Changing a minibinder against a bacterial helix-turn-helix protein

The target is a bacterial helix-turn-helix domain-containing protein.

Target sequence: MHEIMNAKGGQDTSRALLSGWISRADLAQELEVTEGTLRRWTLERWGPPCIRAGRKIYYRRSAVIEWLEDQEAADLRRARRGARR

Starting minibinder: SHLSPEEREEDEELRERLEDLADEVEWDLLVRRDRGGGISEREKRQYLDLLEMLDYLIDIVDNGGALSEETRRMIERAIERIRRAFERLVRAQ

A model of the two together, with the target as the first chain:
Amino acid sequence: MHEIMNAKGGQDTSRALLSGWISRADLAQELEVTEGTLRRWTLERWGPPCIRAGRKIYYRRSAVIEWLEDQEAADLRRARRGARR
Amino acid sequence: SHLSPEEREEDEELRERLEDLADEVEWDLLVRRDRGGGISEREKRQYLDLLEMLDYLIDIVDNGGALSEETRRMIERAIERIRRAFERLVRAQ
């Protein structure tokens, strides 16, 4: 469970139209990569999926979280085998 | 190290223009690649070349501190050339 903050006001998430989404700029900042890196991931069909709304690129937060969980699971399997991390 | 408010605003506007253009070029490539009819390897390389140039320019803005007037003018001219090249690529269809 990686829902961090969706417990605000319940039905008010429809008022925050983008509460379930994160811009490419904000995602790049959160992942500590460049927007160019995210662009390359998309072009290589890797990383979380995204859409374009207007001139900006957005990611659904649940898809980003799912992708991060996949990376975490892979790291845990390597750590369990005794590989250094 | 610190930029004046005016220099920061100018660099921010330039960065946004570069990112908006890069997103536009990227998305047009994705749409054409995924819609059927396909895209030739030559056309795909042309898109990727434009994107590489845009990423390079963004890196200059992000890592260069305050841009000199000469560098800013060069980047503005590069944006115009890239936009014209992109428009030709789109119209070739």

All structures and outcomes here are computed predictions, not experimental measurements.

Round 1 makes E26K and D34E in the starting binder, and the calculation strongly disfavors the pair. In the parent, E26, on the first helix, forms salt bridges with target R24 and R39, while D34 pairs with target R45. The variant cannot be placed reliably. Lysine would bring positive charge up to two arginines, a plausible cause, though the longer acid at 34 may contribute.

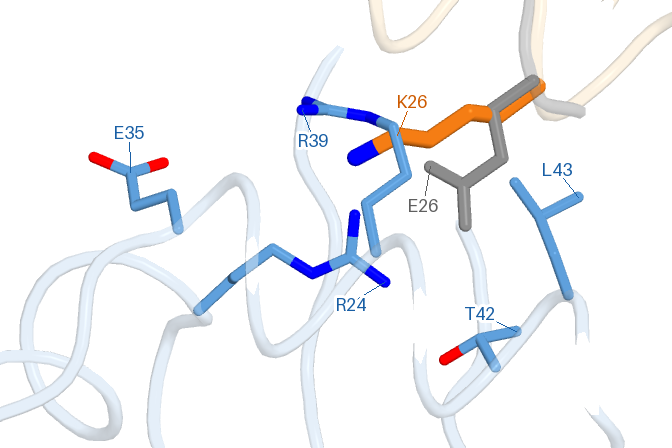
E26K overlaid on the parent's pose near target R24, R39 and L43, with the old side chain gray, the new one orange and target residues blue. Dashes in these pictures mark polar contacts in a single prediction; the discussion ignores those that don't recur across predictions.

Round 2 tries E26R and L30N, which are predicted to diminish binding sharply. No dependable binding mode emerges. Position 26 again turns positive beside the target's arginines, and polar asparagine replaces a leucine that rests against target T42 and L43. Either could be costly.

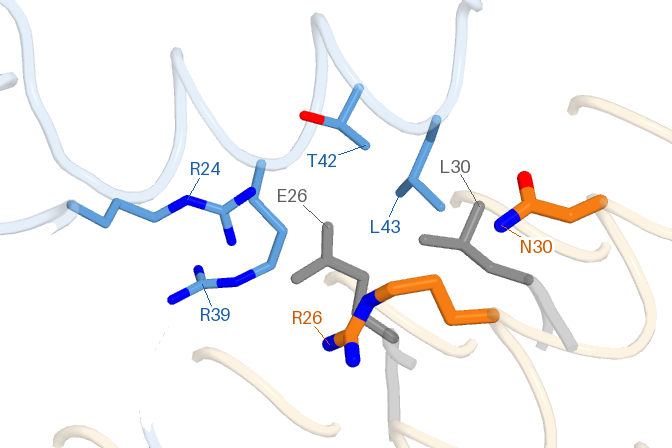
E26R and L30N with target R24, R39, T42 and L43.

In round 3, E16A, E24W and W27D together are expected to reduce affinity. Binder W27 lies across target C50, I51, R52 and I57; aspartate exchanges that broad contact for a salt bridge to R52. A16 loses the bridge to target K56, and W24 leans on target R55 instead of R52. The new charge pair apparently cannot cover the losses.

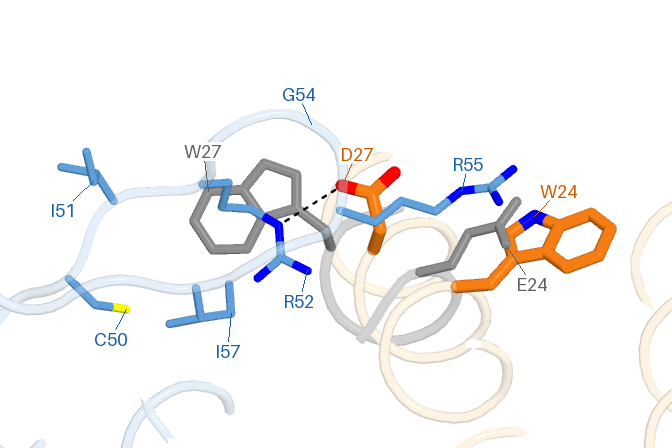
W27D and E24W with target C50, I51, R52, R55 and I57.

Round 4 brings E19N and D34N, a combination strongly favored by the calculation. Binder E19 bridges to target R39 but also sits near the like charge of target E35. Asparagine keeps touching E35 and hydrogen-bonds to R39, which probably relieves repulsion. N34 gives up the bridge to target R45, and two more bridges vanish, binder R15 to target E35 and binder E26 to target R39, while binder A22 gains contact with R39. Neither change is tested alone, and both carry into the new parent.

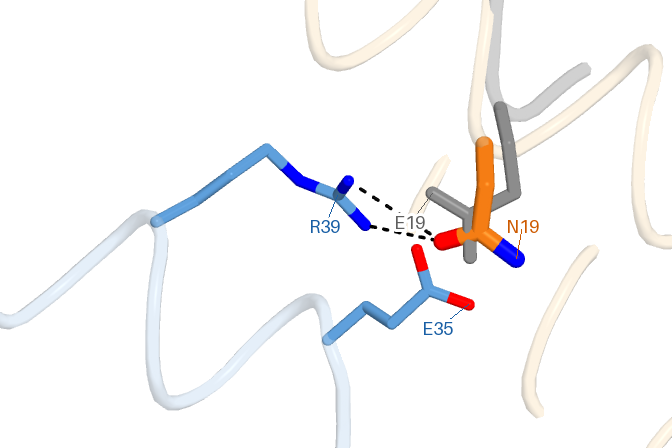
E19N with target E35 and R39.

Round 5 introduces E24A and E26A, and the expected reduction in affinity is large. The model finds no trustworthy placement. Binder E24 only grazes target R52, but E26 bridges to target R24, so losing that anchor while position 34 is neutral may leave too little attraction.

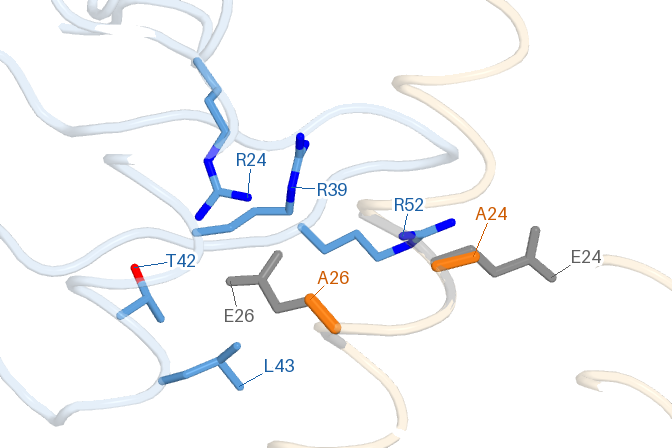
E26A and E24A overlaid on the parent's pose near target R24, R39, L43 and R52.

With D23K and R33Y, round 6 is heavily disfavored. Binder D23 bridges to both R24 and R39 of the target and touches its I57. Lysine keeps none of this, offering only a hydrogen bond to the backbone of target R55, and binder N19 loses its contacts too. Y33 drops the arginine's hydrogen bond to the backbone of target L43. Reversing the charge between two arginines seems the likelier problem.

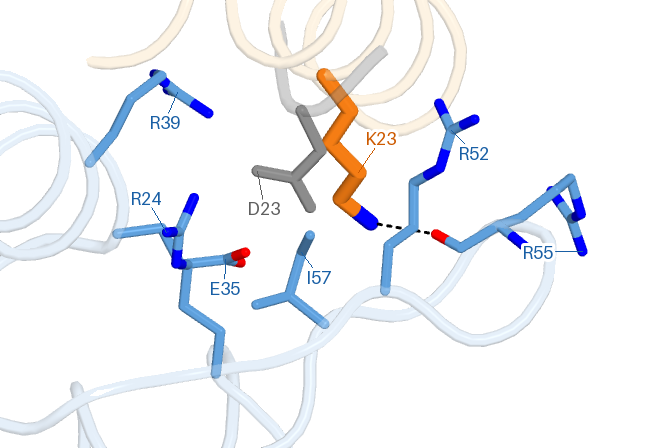
D23K with target R24, R39, R55 and I57.

Round 7 pairs E24Q with R33I and is predicted to diminish binding. Position 24 stays at the fringe of target R52. Isoleucine removes a positive charge near target R45, but cannot donate the side-chain hydrogen bond to the target's L43 backbone. That bond may be worth more than the repulsion costs.

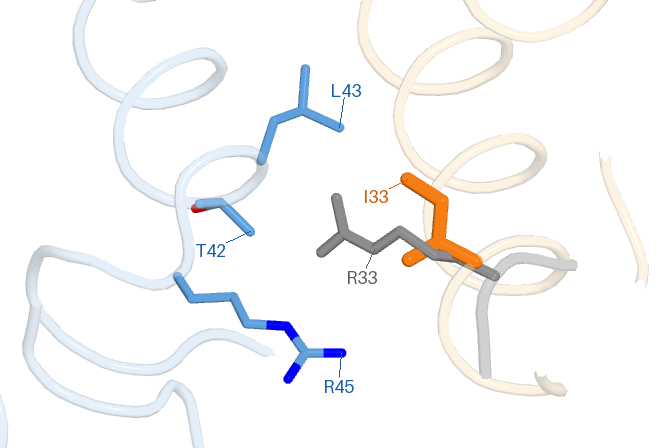
R33I with target T42, L43 and R45.

Round 8 combines E24A, E26A and N34D, which are expected to enhance affinity. Binder A26 loses the bridge to target R24 but still nestles against target R39 and L43, and A24 remains peripheral. D34 restores the bridge to target R45, and binder D20 settles against target K56. The only difference from round 5 is N34D, so in this background the aspartate turns a large predicted loss into a gain, probably by anchoring that end of the helix. This variant becomes the parent.

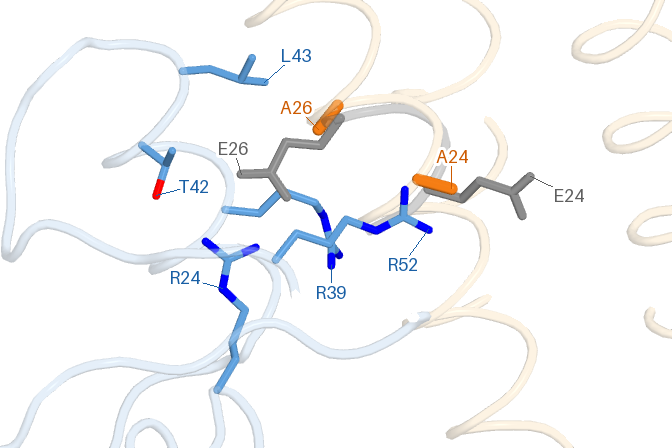
E26A and E24A with target R24, R39, L43 and R52.

The changes in round 9 are A26W, W27N and D34Y, and the calculation weighs heavily against them. The binder's position is left uncertain. Tryptophan may crowd target R39 and L43, asparagine cannot match the broad surface that W27 lays on the target's strands, and tyrosine cannot form a salt bridge with target R45.

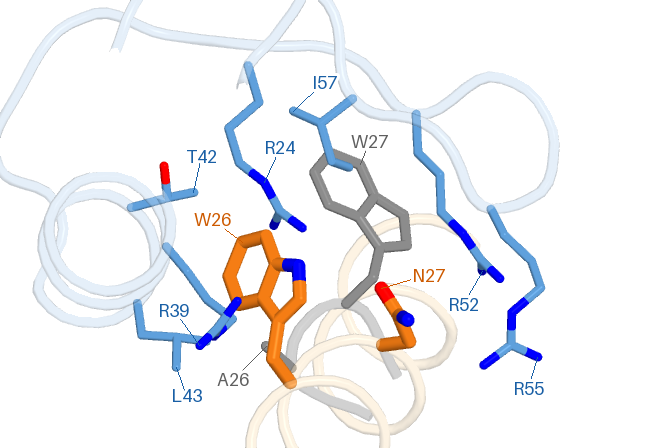
A26W and W27N with target R39, L43, R52 and I57.

For round 10, N19Q and I58Q are predicted to diminish binding greatly. Q19, one methylene longer, still touches target E35 but loses the hydrogen bond to target R39, suggesting that reach matters here. Position 58, on the binder's second helix, only brushes R39 in either form, although a polar residue there could disturb the binder's own fold.

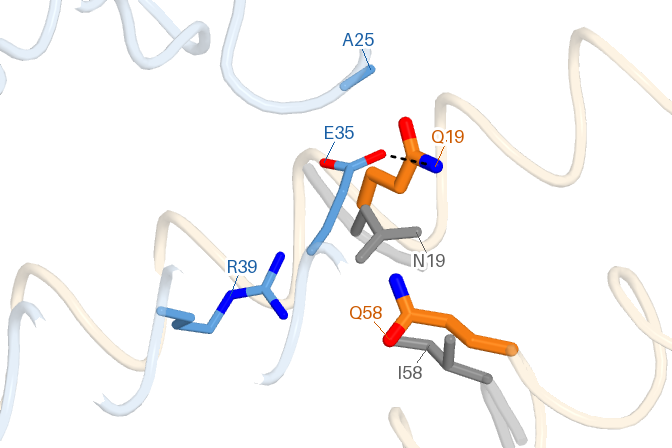
N19Q and I58Q with target E35 and R39.

Round 11 makes E16T, N19F and D23N, for a steep drop in expected affinity. T16 loses the bridge to target K56, F19 cannot hydrogen-bond to target R39, and N23 holds target R24 and R39 through neutral hydrogen bonds instead of salt bridges. The binder also shifts on the target, plausibly because several polar anchors weaken at once.

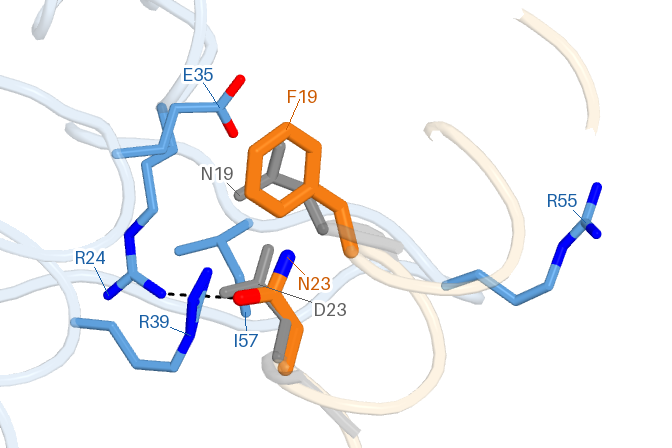
D23N and N19F with target R24, E35 and R39.

A22M, A24S and D55A make up round 12, which the calculation disfavors. M22 lies against target R39 as alanine does, and S24 adds a hydrogen bond to target R52. On the second helix, however, A55 forfeits the salt bridge to R39, the most evident candidate for the decline.

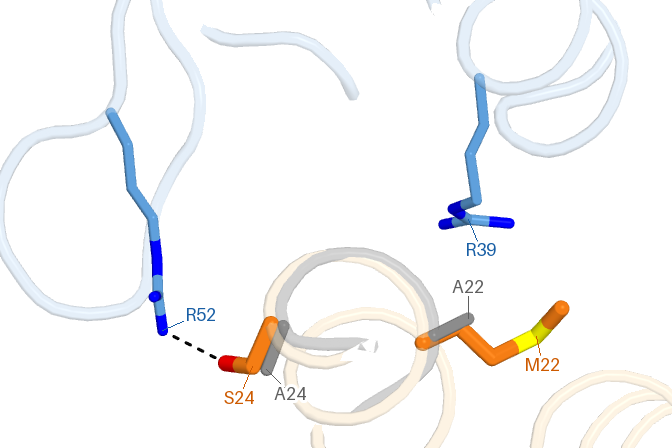
A22M and A24S with target R39 and R52.

Round 13 tests A22P and D34E, which are expected to reduce affinity severely. The complex is not predicted with confidence. Proline lacks a backbone amide hydrogen and could kink the helix just where it meets target R39. Glutamate keeps the charge facing target R45 but changes its reach.

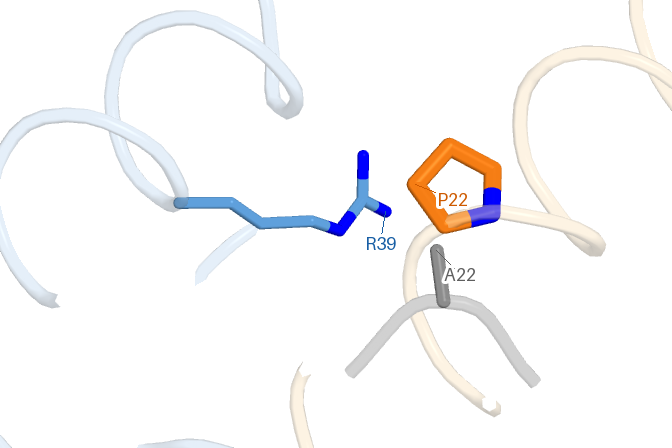
A22P with target R39.

In round 14, L29M and D34F are predicted to cause a large loss of binding. The model cannot settle on an arrangement. Methionine is a fairly mild substitute for the leucine touching target L43, so suspicion falls more on phenylalanine, which removes the acid paired with target R45.

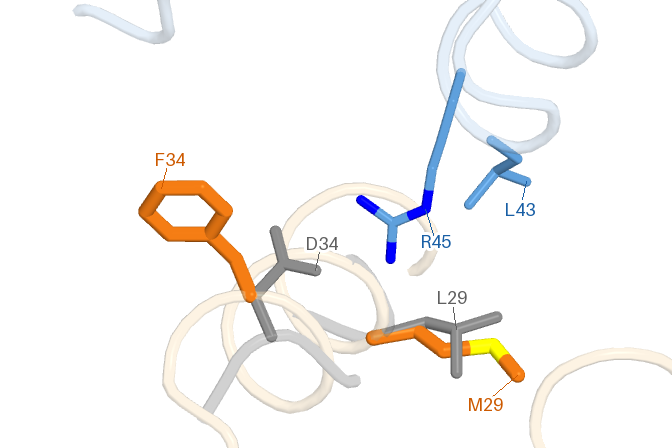
D34F and L29M overlaid on the parent's pose near target L43 and R45.

Round 15 applies N19T, A24L and L51F, and the set is strongly disfavored. Binder L24 gains contact with target R52, and F51, on the second helix, with target L43. The shorter T19, however, no longer touches target E35 or hydrogen-bonds to target R39. As in rounds 10 and 11, losing that bond accompanies a large predicted decline, here despite added hydrophobic contact.

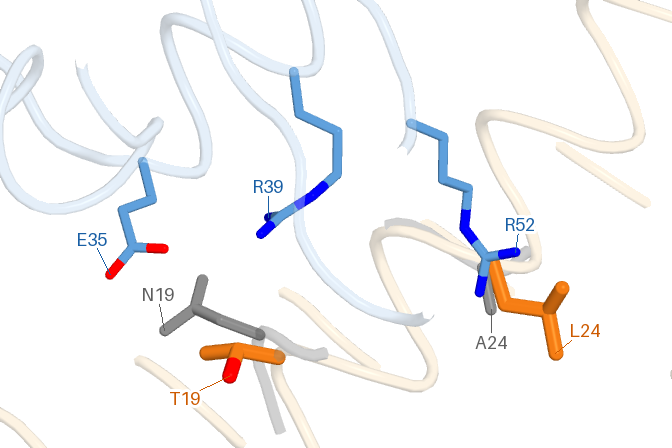
N19T and A24L with target E35, R39 and R52.

Round 16 introduces A24E and D34Q, and predicted binding falls markedly. No reliable complex results. Glutamate at 24 is present in earlier parents, which points toward the loss of charge opposite target R45. As in round 5, alanine at 26 with a neutral residue at 34 may leave too few anchors.

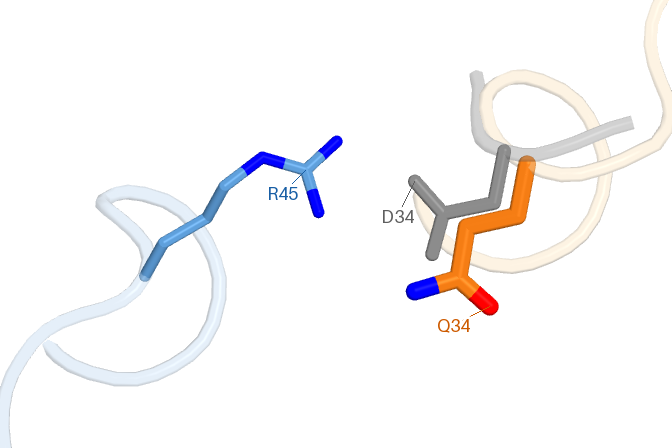
D34Q overlaid on the parent's pose near target R45.

Round 17 makes A22S and D55N, which are expected to reduce affinity substantially. The binder's placement is again doubtful. Both positions face target R39: serine is more polar and less helix-friendly than alanine, and asparagine removes the charge behind the second helix's salt bridge.

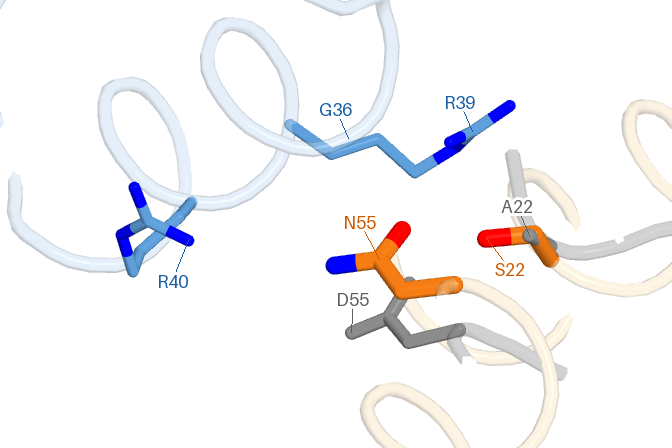
A22S and D55N with target G36, R39 and R40.

The best design overall is the round 8 variant, which differs from the start by E19N, E24A and E26A. It is predicted to bind far better than the start, and its interface is modelled with confidence.

Final minibinder: SHLSPEEREEDEELRERLNDLADAVAWDLLVRRDRGGGISEREKRQYLDLLEMLDYLIDIVDNGGALSEETRRMIERAIERIRRAFERLVRAQ

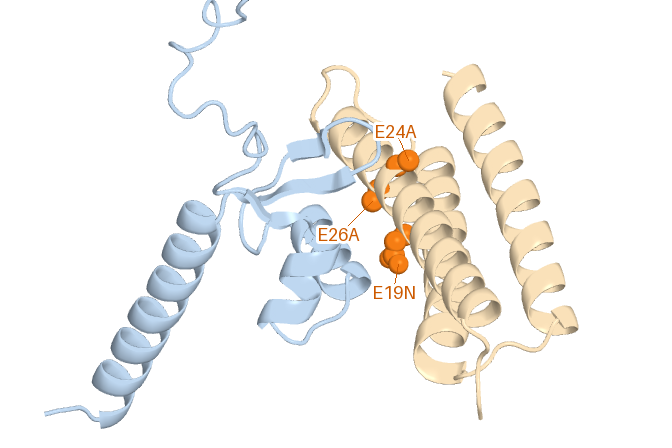
The final complex, with the target pale blue, the binder pale orange and the side chains that differ from the start as orange spheres.

Against this arginine-rich surface, the predictions favor well-placed acids, mostly along the binder's first helix: E16 and D20 facing target K56, D23 between target R24 and R39, D34 facing target R45, and the second helix's D55 facing R39. Position 19, which lies near acidic target E35 as well as R39, does best with asparagine, a neutral hydrogen-bonding residue of suitable length.

They also favor W27 across target C50, I51, R52 and I57, leucine at 29 against target L43, and R33 bonding to the L43 backbone. Alanine suits binder positions 22, 24 and 26, with the last two supported only when D34 is present. Because changes come in groups, most single-position preferences are inferences. The calculations argue against positive charge at 23 or 26, proline at 22, small polar replacements for W27, and removing the acids at both 26 and 34.